The surface this nanobody covered was a patch of beta strands and neighboring loops, where small and branched hydrophobic side chains lay beside acidic ones. It belongs to TssJ, a type VI secretion system lipoprotein from Myxococcota, and the sequence may represent just one domain.

Target: MARLTRWLPFALLLGAAACKPHYDGLELRYIVGQGDLSADGLAITEGDVVIVQVQPLSDNPYEDYESFDLVTLEAFDESIMQAAPSTDVDKFALLGGKVGKTSVRVKINGDEVDIIDAEVLAQPEVGP

Starting nanobody: EVQLVESGGGLVQAGGSLRLSCVASGIIISLDSMAWYRQPPGNERDWVATIGYEFTFYADSVKGRFTVSRDNAKNTLYLQMNSLEPEDTATYYCWDQRNKIWGQGTLVTVSS

Computed backbone of the complex, before any changes:
């Protein structure tokens, strides 16, 4: 009648307490607006705003990044590019300011984990 | 058909103020990112300000002096320009990012 040979899974308690994602890159996807990815990173046009979805990647087989992991993007030169968080935690508004090149610092939970290249391109159309 | 029509430009003395309007038709501006650009005489068109759903951005040269806003009921984009300087002299254009369309422009001349 008793089943003394069965044990509850122990990994659930240890997994919740012990495991953390290990940063293995950042995936960016344009959601609103059109930016071009150059060979050197993200690119947007002067004066335009795009919304990007950011997904930090983990090489930890047990843990992916979750919505409670705070991602922050900070441009090195805010005269060239500005970043502001959207109401969604995984989305950011990126503004093209002055034409030029800069970098964007990636932080997760306050720690810098990456630096990505960024560029602002001139508007391709000159109107009337 | 989408159309943007700017107005409110004119001659003003340095230190003065102007409010530009951009009336849109064929689109609902509250759904778009929109911007103001300016083209000084003999120069390239420069970005001035952008307003989107939940954000506004300004070029460094106009921060604290210019304010972009919109009136959704009138489908109109505004640029309030205060503390105008002679280097603000330009033709001002509104831009709708989603449809990639410019207005015809309105001239602002700031005299010293």
């Amino acid at each position: 009648m008793a089943r003394l040979t069965r044990w509850l899974p122990f990994a659930l308690l240890l997994g919740a307490a012990a495991c953390k994602p290990h940063y293995d890159g950042l995936e960016l996807r344009y959601i609103v607006g059109q930016g071009d990815l150059s060979a050197d990173g993200l690119a947007i046009t002067e004066g335009d705003v795009v919304i990007v979805q950011v997904q930090p990647l983990s090489d930890n087989p047990y843990e992916d990044y979750e919505s409670f992991d705070l991602v922050t993007l900070e441009a090195f030169d805010e005269s060239i590019m500005q970043a502001a968080p959207s109401t969604d935690v995984d989305k950011f508004a990126l503004l093209g300011g002055k034409v030029g090149k800069t970098s964007v610092r990636v932080k997760i939970n306050g720690d810098e984990v990456d630096i990505i290249d960024a560029e602002v391109l001139a508007q391709p159309e000159v109107g009337p | 058909e989408v159309q943007l029509v700017e107005s409110g430009g004119g001659l003003v003395q340095a230190g003065g103020s102007l409010r530009l309007s951009c009336v849109a038709s064929g689109i609902i501006i509250s759904l778009d990112s929109m911007a103001w650009y300016r083209q000084p005489p003999g120069n390239e068109r420069d970005w001035v300000a952008t307003i989107g759903y939940e954000f506004t951005f300004y070029a460094d040269s106009v921060k604290g002096r210019f304010t972009v806003s919109r009136d959704n009921a009138k489908n109109t984009l505004y640029l309030q320009m205060n503390s105008l300087e002679p280097e603000d002299t330009a033709t001002y254009y509104c831009w709708d990012q989603r449809n990639k369309i410019w207005g015809q422009g309105t001239l602002v001349t700031v005299s010293s």

Every structure and every effect on binding here was computed, not measured. Residues are numbered sequentially along each chain, with no antibody scheme. A script chose the substitutions, applying them each time to the best binder so far, the working design.

## Design 1: T50V

In the binder's CDR2, T50 hydrogen-bonded to the target's G47 backbone and rested against its L95. As a result of T50V, predicted affinity decreased. The variant had no reliable binding pose. Valine has threonine's shape without its hydroxyl, so the lost hydrogen bond was a plausible cause.

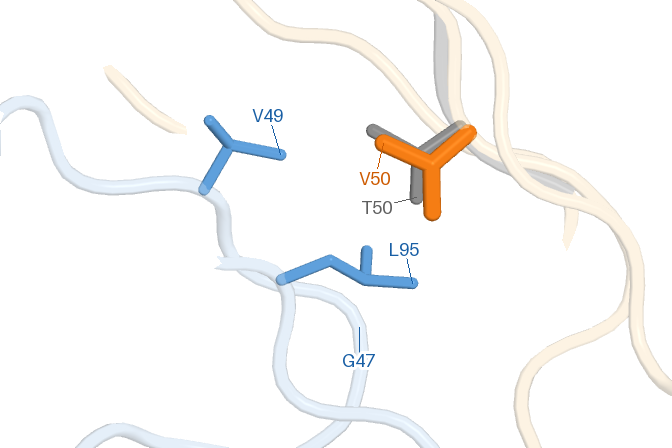
T50V laid onto the earlier pose, with the old side chain gray, the new one orange and target residues G47, V49 and L95 blue. In every panel, a dashed line is a polar contact in that particular model; some don't hold up in repeat predictions, and the text doesn't count them.

## Design 2: Q97N

Q97, in CDR3, lay against the target's D48 and hydrogen-bonded to its V49 backbone. When Q97N went into the binder, modelled affinity fell. Again, no trustworthy pose emerged. Asparagine is one carbon shorter and may have been unable to reach that backbone.

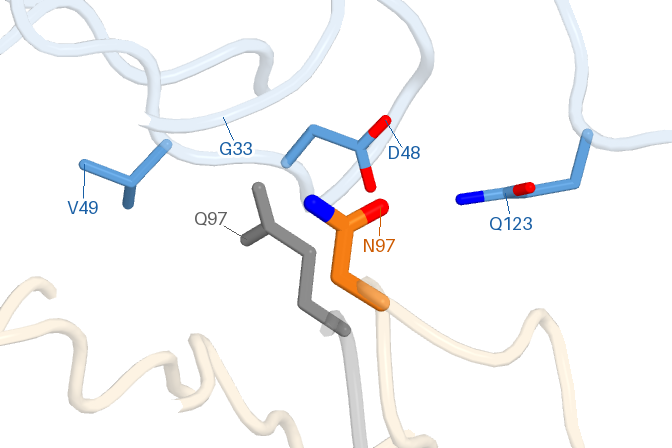
Q97N beside target residues D48, V49 and Q123.

## Design 3: G52L

G52, in CDR2, made no consistent contact with the target. Carrying G52L, the nanobody was predicted to be a stronger binder than the working design, and replaced it.

Leucine settled against the target's V49 and I51, probably covering hydrophobic surface that glycine had left bare. Its neighbors gained contacts too: binder residues T50, Y53 and F55 met the target's V49, I51 and A84, respectively.

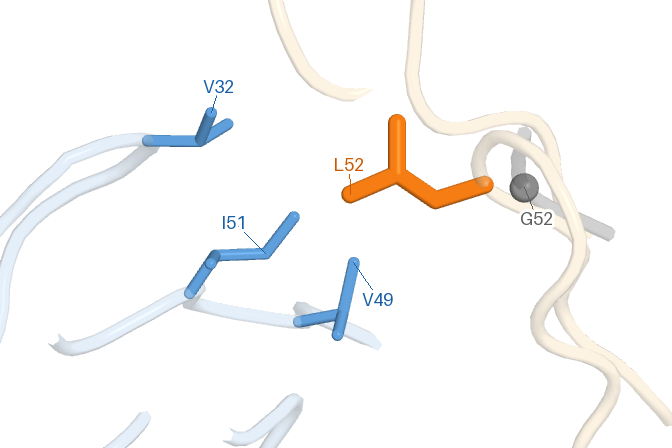
G52L beside target residues V32, V49 and I51.

## Design 4: T50F, L52V and F55W

All three substitutions were in CDR2. On the target, T50 touched G47, V49 and L95, L52 touched V49 and I51, and F55 covered A84, P85, S86 and A93. As a result of the trio, predicted affinity decreased sharply, leaving no dependable pose. Larger side chains at 50 and 55 may have crowded the interface while valine reached less far, but their effects could not be separated.

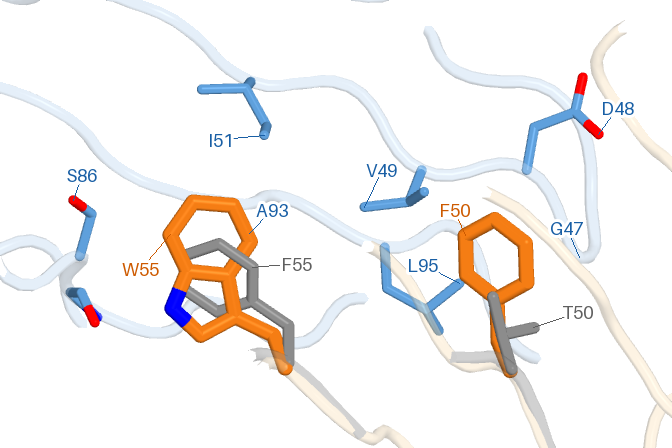
F55W and T50F laid onto the earlier pose, near target residues V49, P85, S86 and L95.

## Design 5: F55Y, F57Y and Q97I

F55 covered the target's A84–S86 stretch and A93, while F57, also in CDR2, sat among its V49, Q82, A84, A93 and L95. Q97 still bonded to the target's V49 backbone. With these substitutions in the binder, computed affinity fell steeply, and the pose became uncertain. The tyrosines may have pushed hydroxyls into mostly nonpolar surroundings, and isoleucine's side chain cannot hydrogen-bond. Any of them could have contributed.

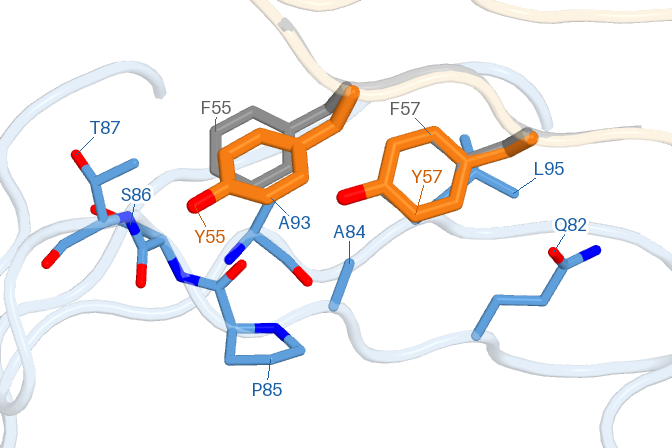
F57Y and F55Y laid onto the earlier pose, near target residues Q82, A84, P85, A93 and L95.

## Design 6: F57V

Here the only change was to the ring spanning the target's V49, Q82, A84, A93 and L95. Carrying F57V, the nanobody was expected to bind far more weakly than the working design. It could not be placed with confidence. Valine is hydrophobic too, but was probably too small to cover this broad patch.

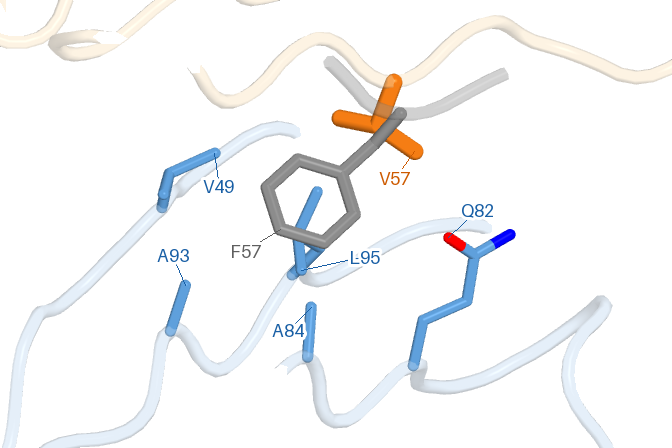
F57V among target residues V49, Q82, A84, A93 and L95.

## Design 7: D32H and Q97N

D32, in the binder's CDR1, had no lasting target contact, while Q97 engaged the target's D48 and V49. With D32H and Q97N, predicted affinity held about level, and the working design stayed.

H32 made no steady contact either. N97 lay against the target's D48 and hydrogen-bonded to its G47 backbone and Q123, and the binder's S33 gained a bond to D48. Losses elsewhere, including T50's contact with the target's L95, may have offset these gains.

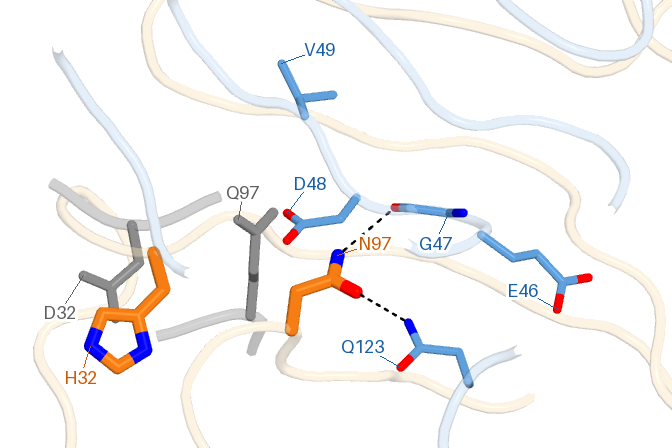
Q97N and D32H, with target residues G47, D48, V49 and Q123.

## Design 8: Q97N

Q97N now came alone in the L52 background, replacing the glutamine that touched the target's D48 and V49 backbone. When it went in, modelled affinity fell.

N97 hydrogen-bonded to D48, but the V49 bond was gone. The binder's framework also lost Y37's bond to the target's E46 backbone and W47's contacts with its G47 and G97. Comparison with design 7 suggested that D32H had compensated there, perhaps by removing a negative charge from a binder facing an acidic surface.

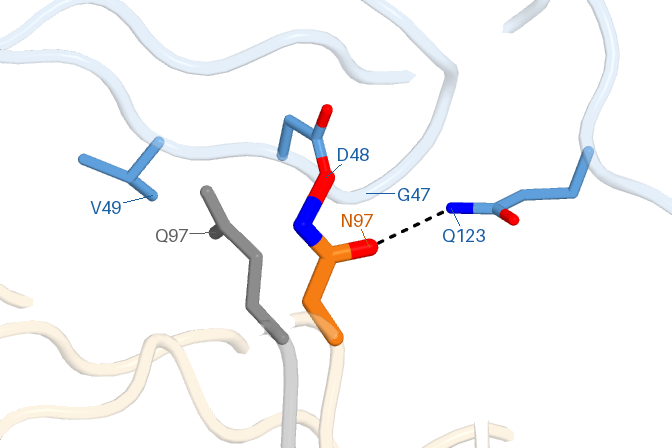
Q97N beside target residues G47, D48, V49 and Q123.

## Design 9: K100L

K100, in CDR3, had no stable partner on the target. Carrying K100L, the nanobody was predicted to be a weaker binder than the working design. Leucine found no partner either, so contacts did not explain the drop.

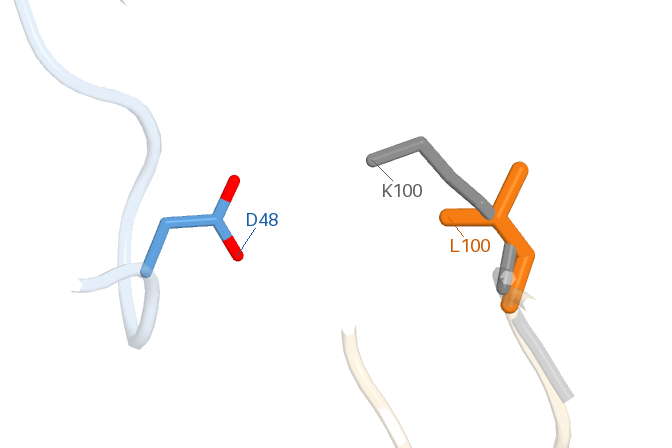
K100L near the target's D48.

## Design 10: L52M

L52 rested on the target's V49 and I51. As a result of L52M, computed affinity decreased.

Methionine kept both contacts and reached the target's V32, and the binder's K100 gained a salt bridge to the target's D48, though its D60 lost touch with the target's S79. The added contacts brought no net benefit, perhaps because flexible methionine fitted less snugly than branched leucine.

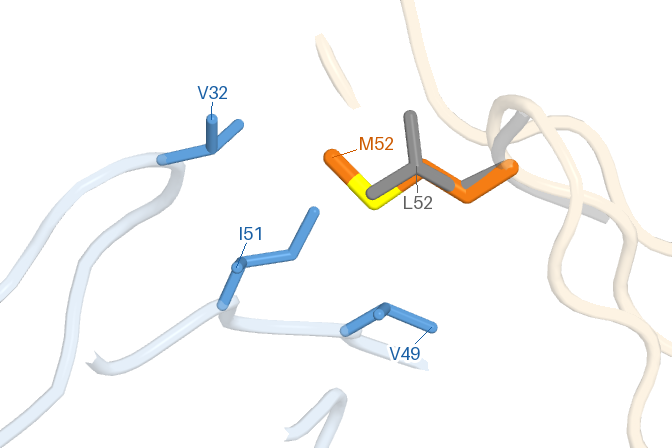
L52M beside target residues V32, V49 and I51.

## Design 11: Q97K

Q97 offered a neutral amide beside the target's acidic D48 and bonded to its V49 backbone. When Q97K went into the binder, predicted affinity fell.

Lysine formed a salt bridge with D48, but the V49 bond disappeared, along with the same framework contacts as in design 8. The binder's D60 also came near the target's like-charged E78. The new ion pair apparently could not pay for these changes.

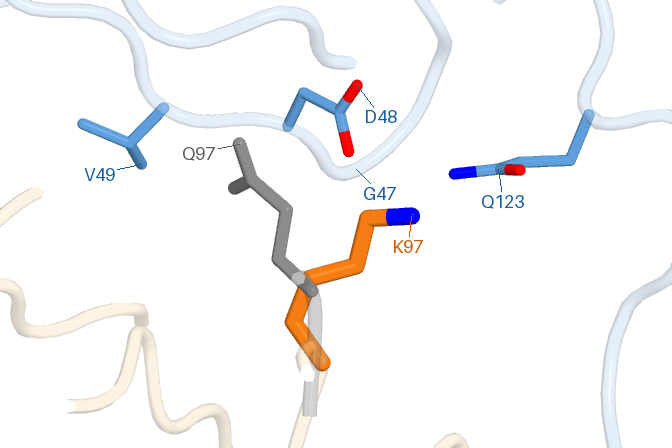
Q97K beside target residues G47, D48, V49 and Q123.

## Design 12: S33T, Y53F and Q97N

S33, in CDR1, only grazed the target's V49. Y53, in CDR2, leaned on its I51, and Q97 held its D48 and V49. Carrying all three substitutions, the nanobody was predicted to bind more strongly, and became the working design.

T33 now pressed against V49, F53 reached the target's V32 as well as I51, and N97 hydrogen-bonded to D48. The framework losses and the D60–E78 approach seen in design 11 recurred, so neither ruled out a gain. Since Q97N alone had scored lower, better hydrophobic packing from T33, F53 or both was the likely benefit.

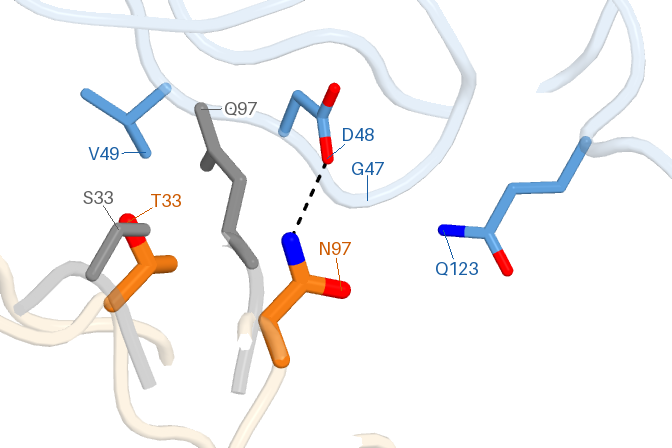
Q97N and S33T, with target residues G47, D48, V49 and Q123.

## Design 13: L31E, M34I and K100L

L31 and M34, in CDR1, had no regular target contacts, and K100 just brushed the target's D48 and Q123. With these substitutions, modelled affinity held roughly steady, and they were not kept. E31 and I34 stayed off the interface, and L100 only skimmed Q123, consistent with three peripheral positions.

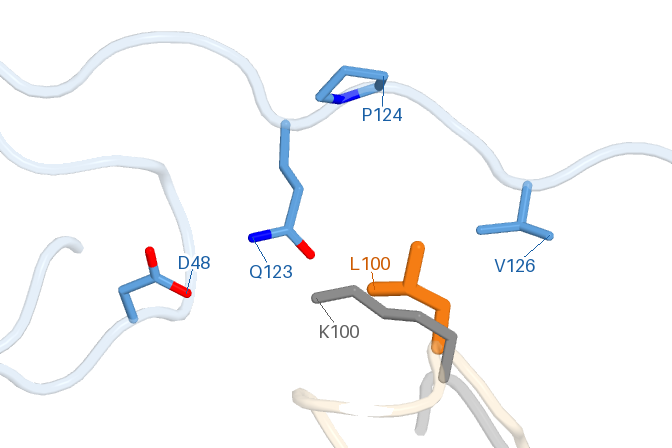
K100L near target residues D48, Q123 and V126.

## Design 14: T50V, L52M and F57Y

By now T50 touched only the target's L95. L52 lay on its V49 and I51, and F57 filled the patch around its A84, A93 and L95. When these substitutions went in, expected affinity fell a long way, and no convincing pose remained. T50V and L52M had each lowered the prediction before, and F57Y added a polar group at a central hydrophobic contact, so the cost may have been shared.

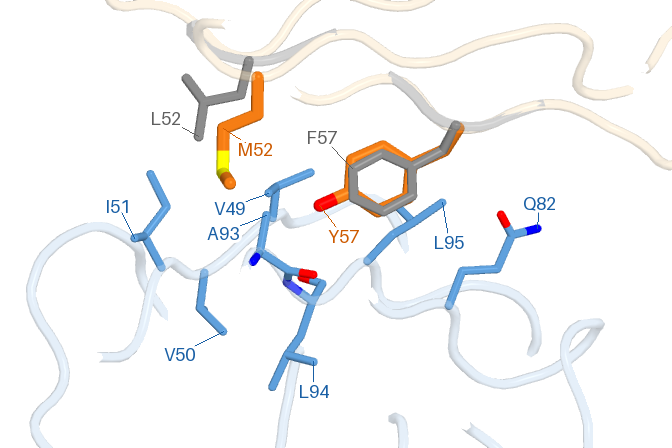
F57Y and L52M laid onto the earlier pose, near target residues V49, I51, Q82, A93 and L95.

## Design 15: T50F

The binder's small T50 sat against the target's L95. Carrying T50F alone, the nanobody was predicted to be much weaker than the working design, with no well-defined pose. T50 had already lost its hydrogen bond to the target, so the likelier problem was too little room for a ring.

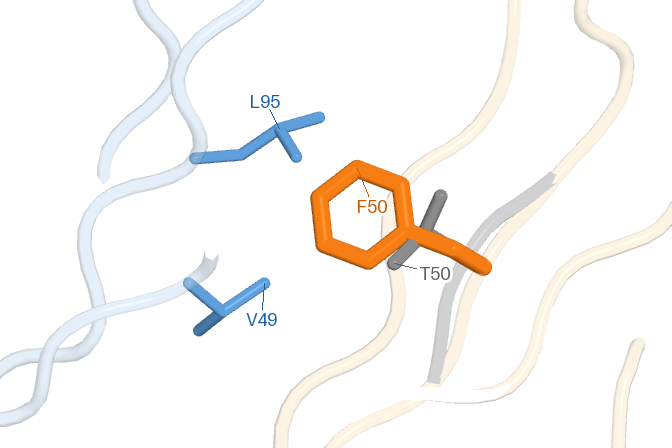
T50F laid onto the earlier pose, beside target residues V49 and L95.

## Design 16: D32N and R98N

Neither D32 in CDR1 nor R98 in CDR3 touched the target consistently. As a result of D32N and R98N, predicted affinity increased, and both were kept.

Neither asparagine made a steady contact, but the binder's N97 gained a hydrogen bond to the target's G47 backbone. That bond had also appeared in design 7, hinting that replacing D32 helped position CDR3. The effect looked indirect, and neither substitution was tested alone.

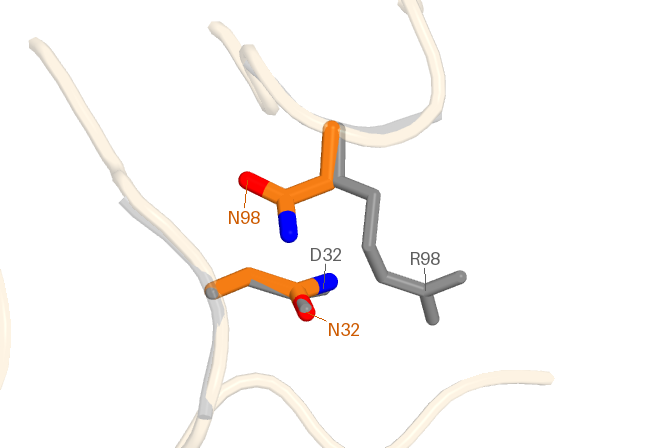
D32N and R98N, with no target residue close enough to be drawn.

## What the target wants

Design 16 was the best overall, carrying D32N, S33T, G52L, Y53F, Q97N and R98N. It was predicted to bind far better than the starting nanobody, with a moderately confident interface.

Final nanobody: EVQLVESGGGLVQAGGSLRLSCVASGIIISLNTMAWYRQPPGNERDWVATILFEFTFYADSVKGRFTVSRDNAKNTLYLQMNSLEPEDTATYYCWDNNNKIWGQGTLVTVSS

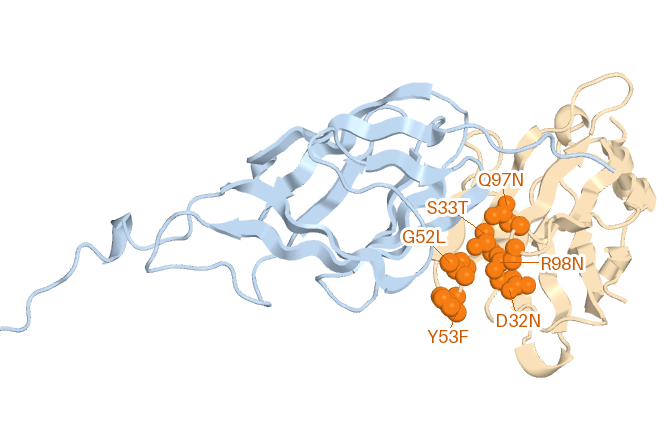
The final complex, with the target pale blue, the binder pale orange and side chains that differ from the start as orange spheres.

The predictions favored a close hydrophobic fit, supplied mainly by CDR2. They preferred leucine at binder position 52, over the target's V49 and I51, flanked by T33 and F53, which arrived together. F57 covered the target's V49, Q82, A84, A93 and L95, and F55 extended the cover to P85 and S86, though F55 was never changed alone. Position 50, against the target's L95, suited a small threonine.

At the polar edge, the predictions favored a neutral amide at binder position 97. The final asparagine bonded to the target's G47 backbone, D48 and Q123, but succeeded only alongside other substitutions, so it is best considered together with positions 32, 33, 53 and 98.

They disfavored valine or phenylalanine at binder position 50, methionine at 52, valine at 57 and lysine at 97, as well as every combination that enlarged F55 or F57. On this surface, an extra contact or salt bridge was not enough by itself to raise predicted affinity.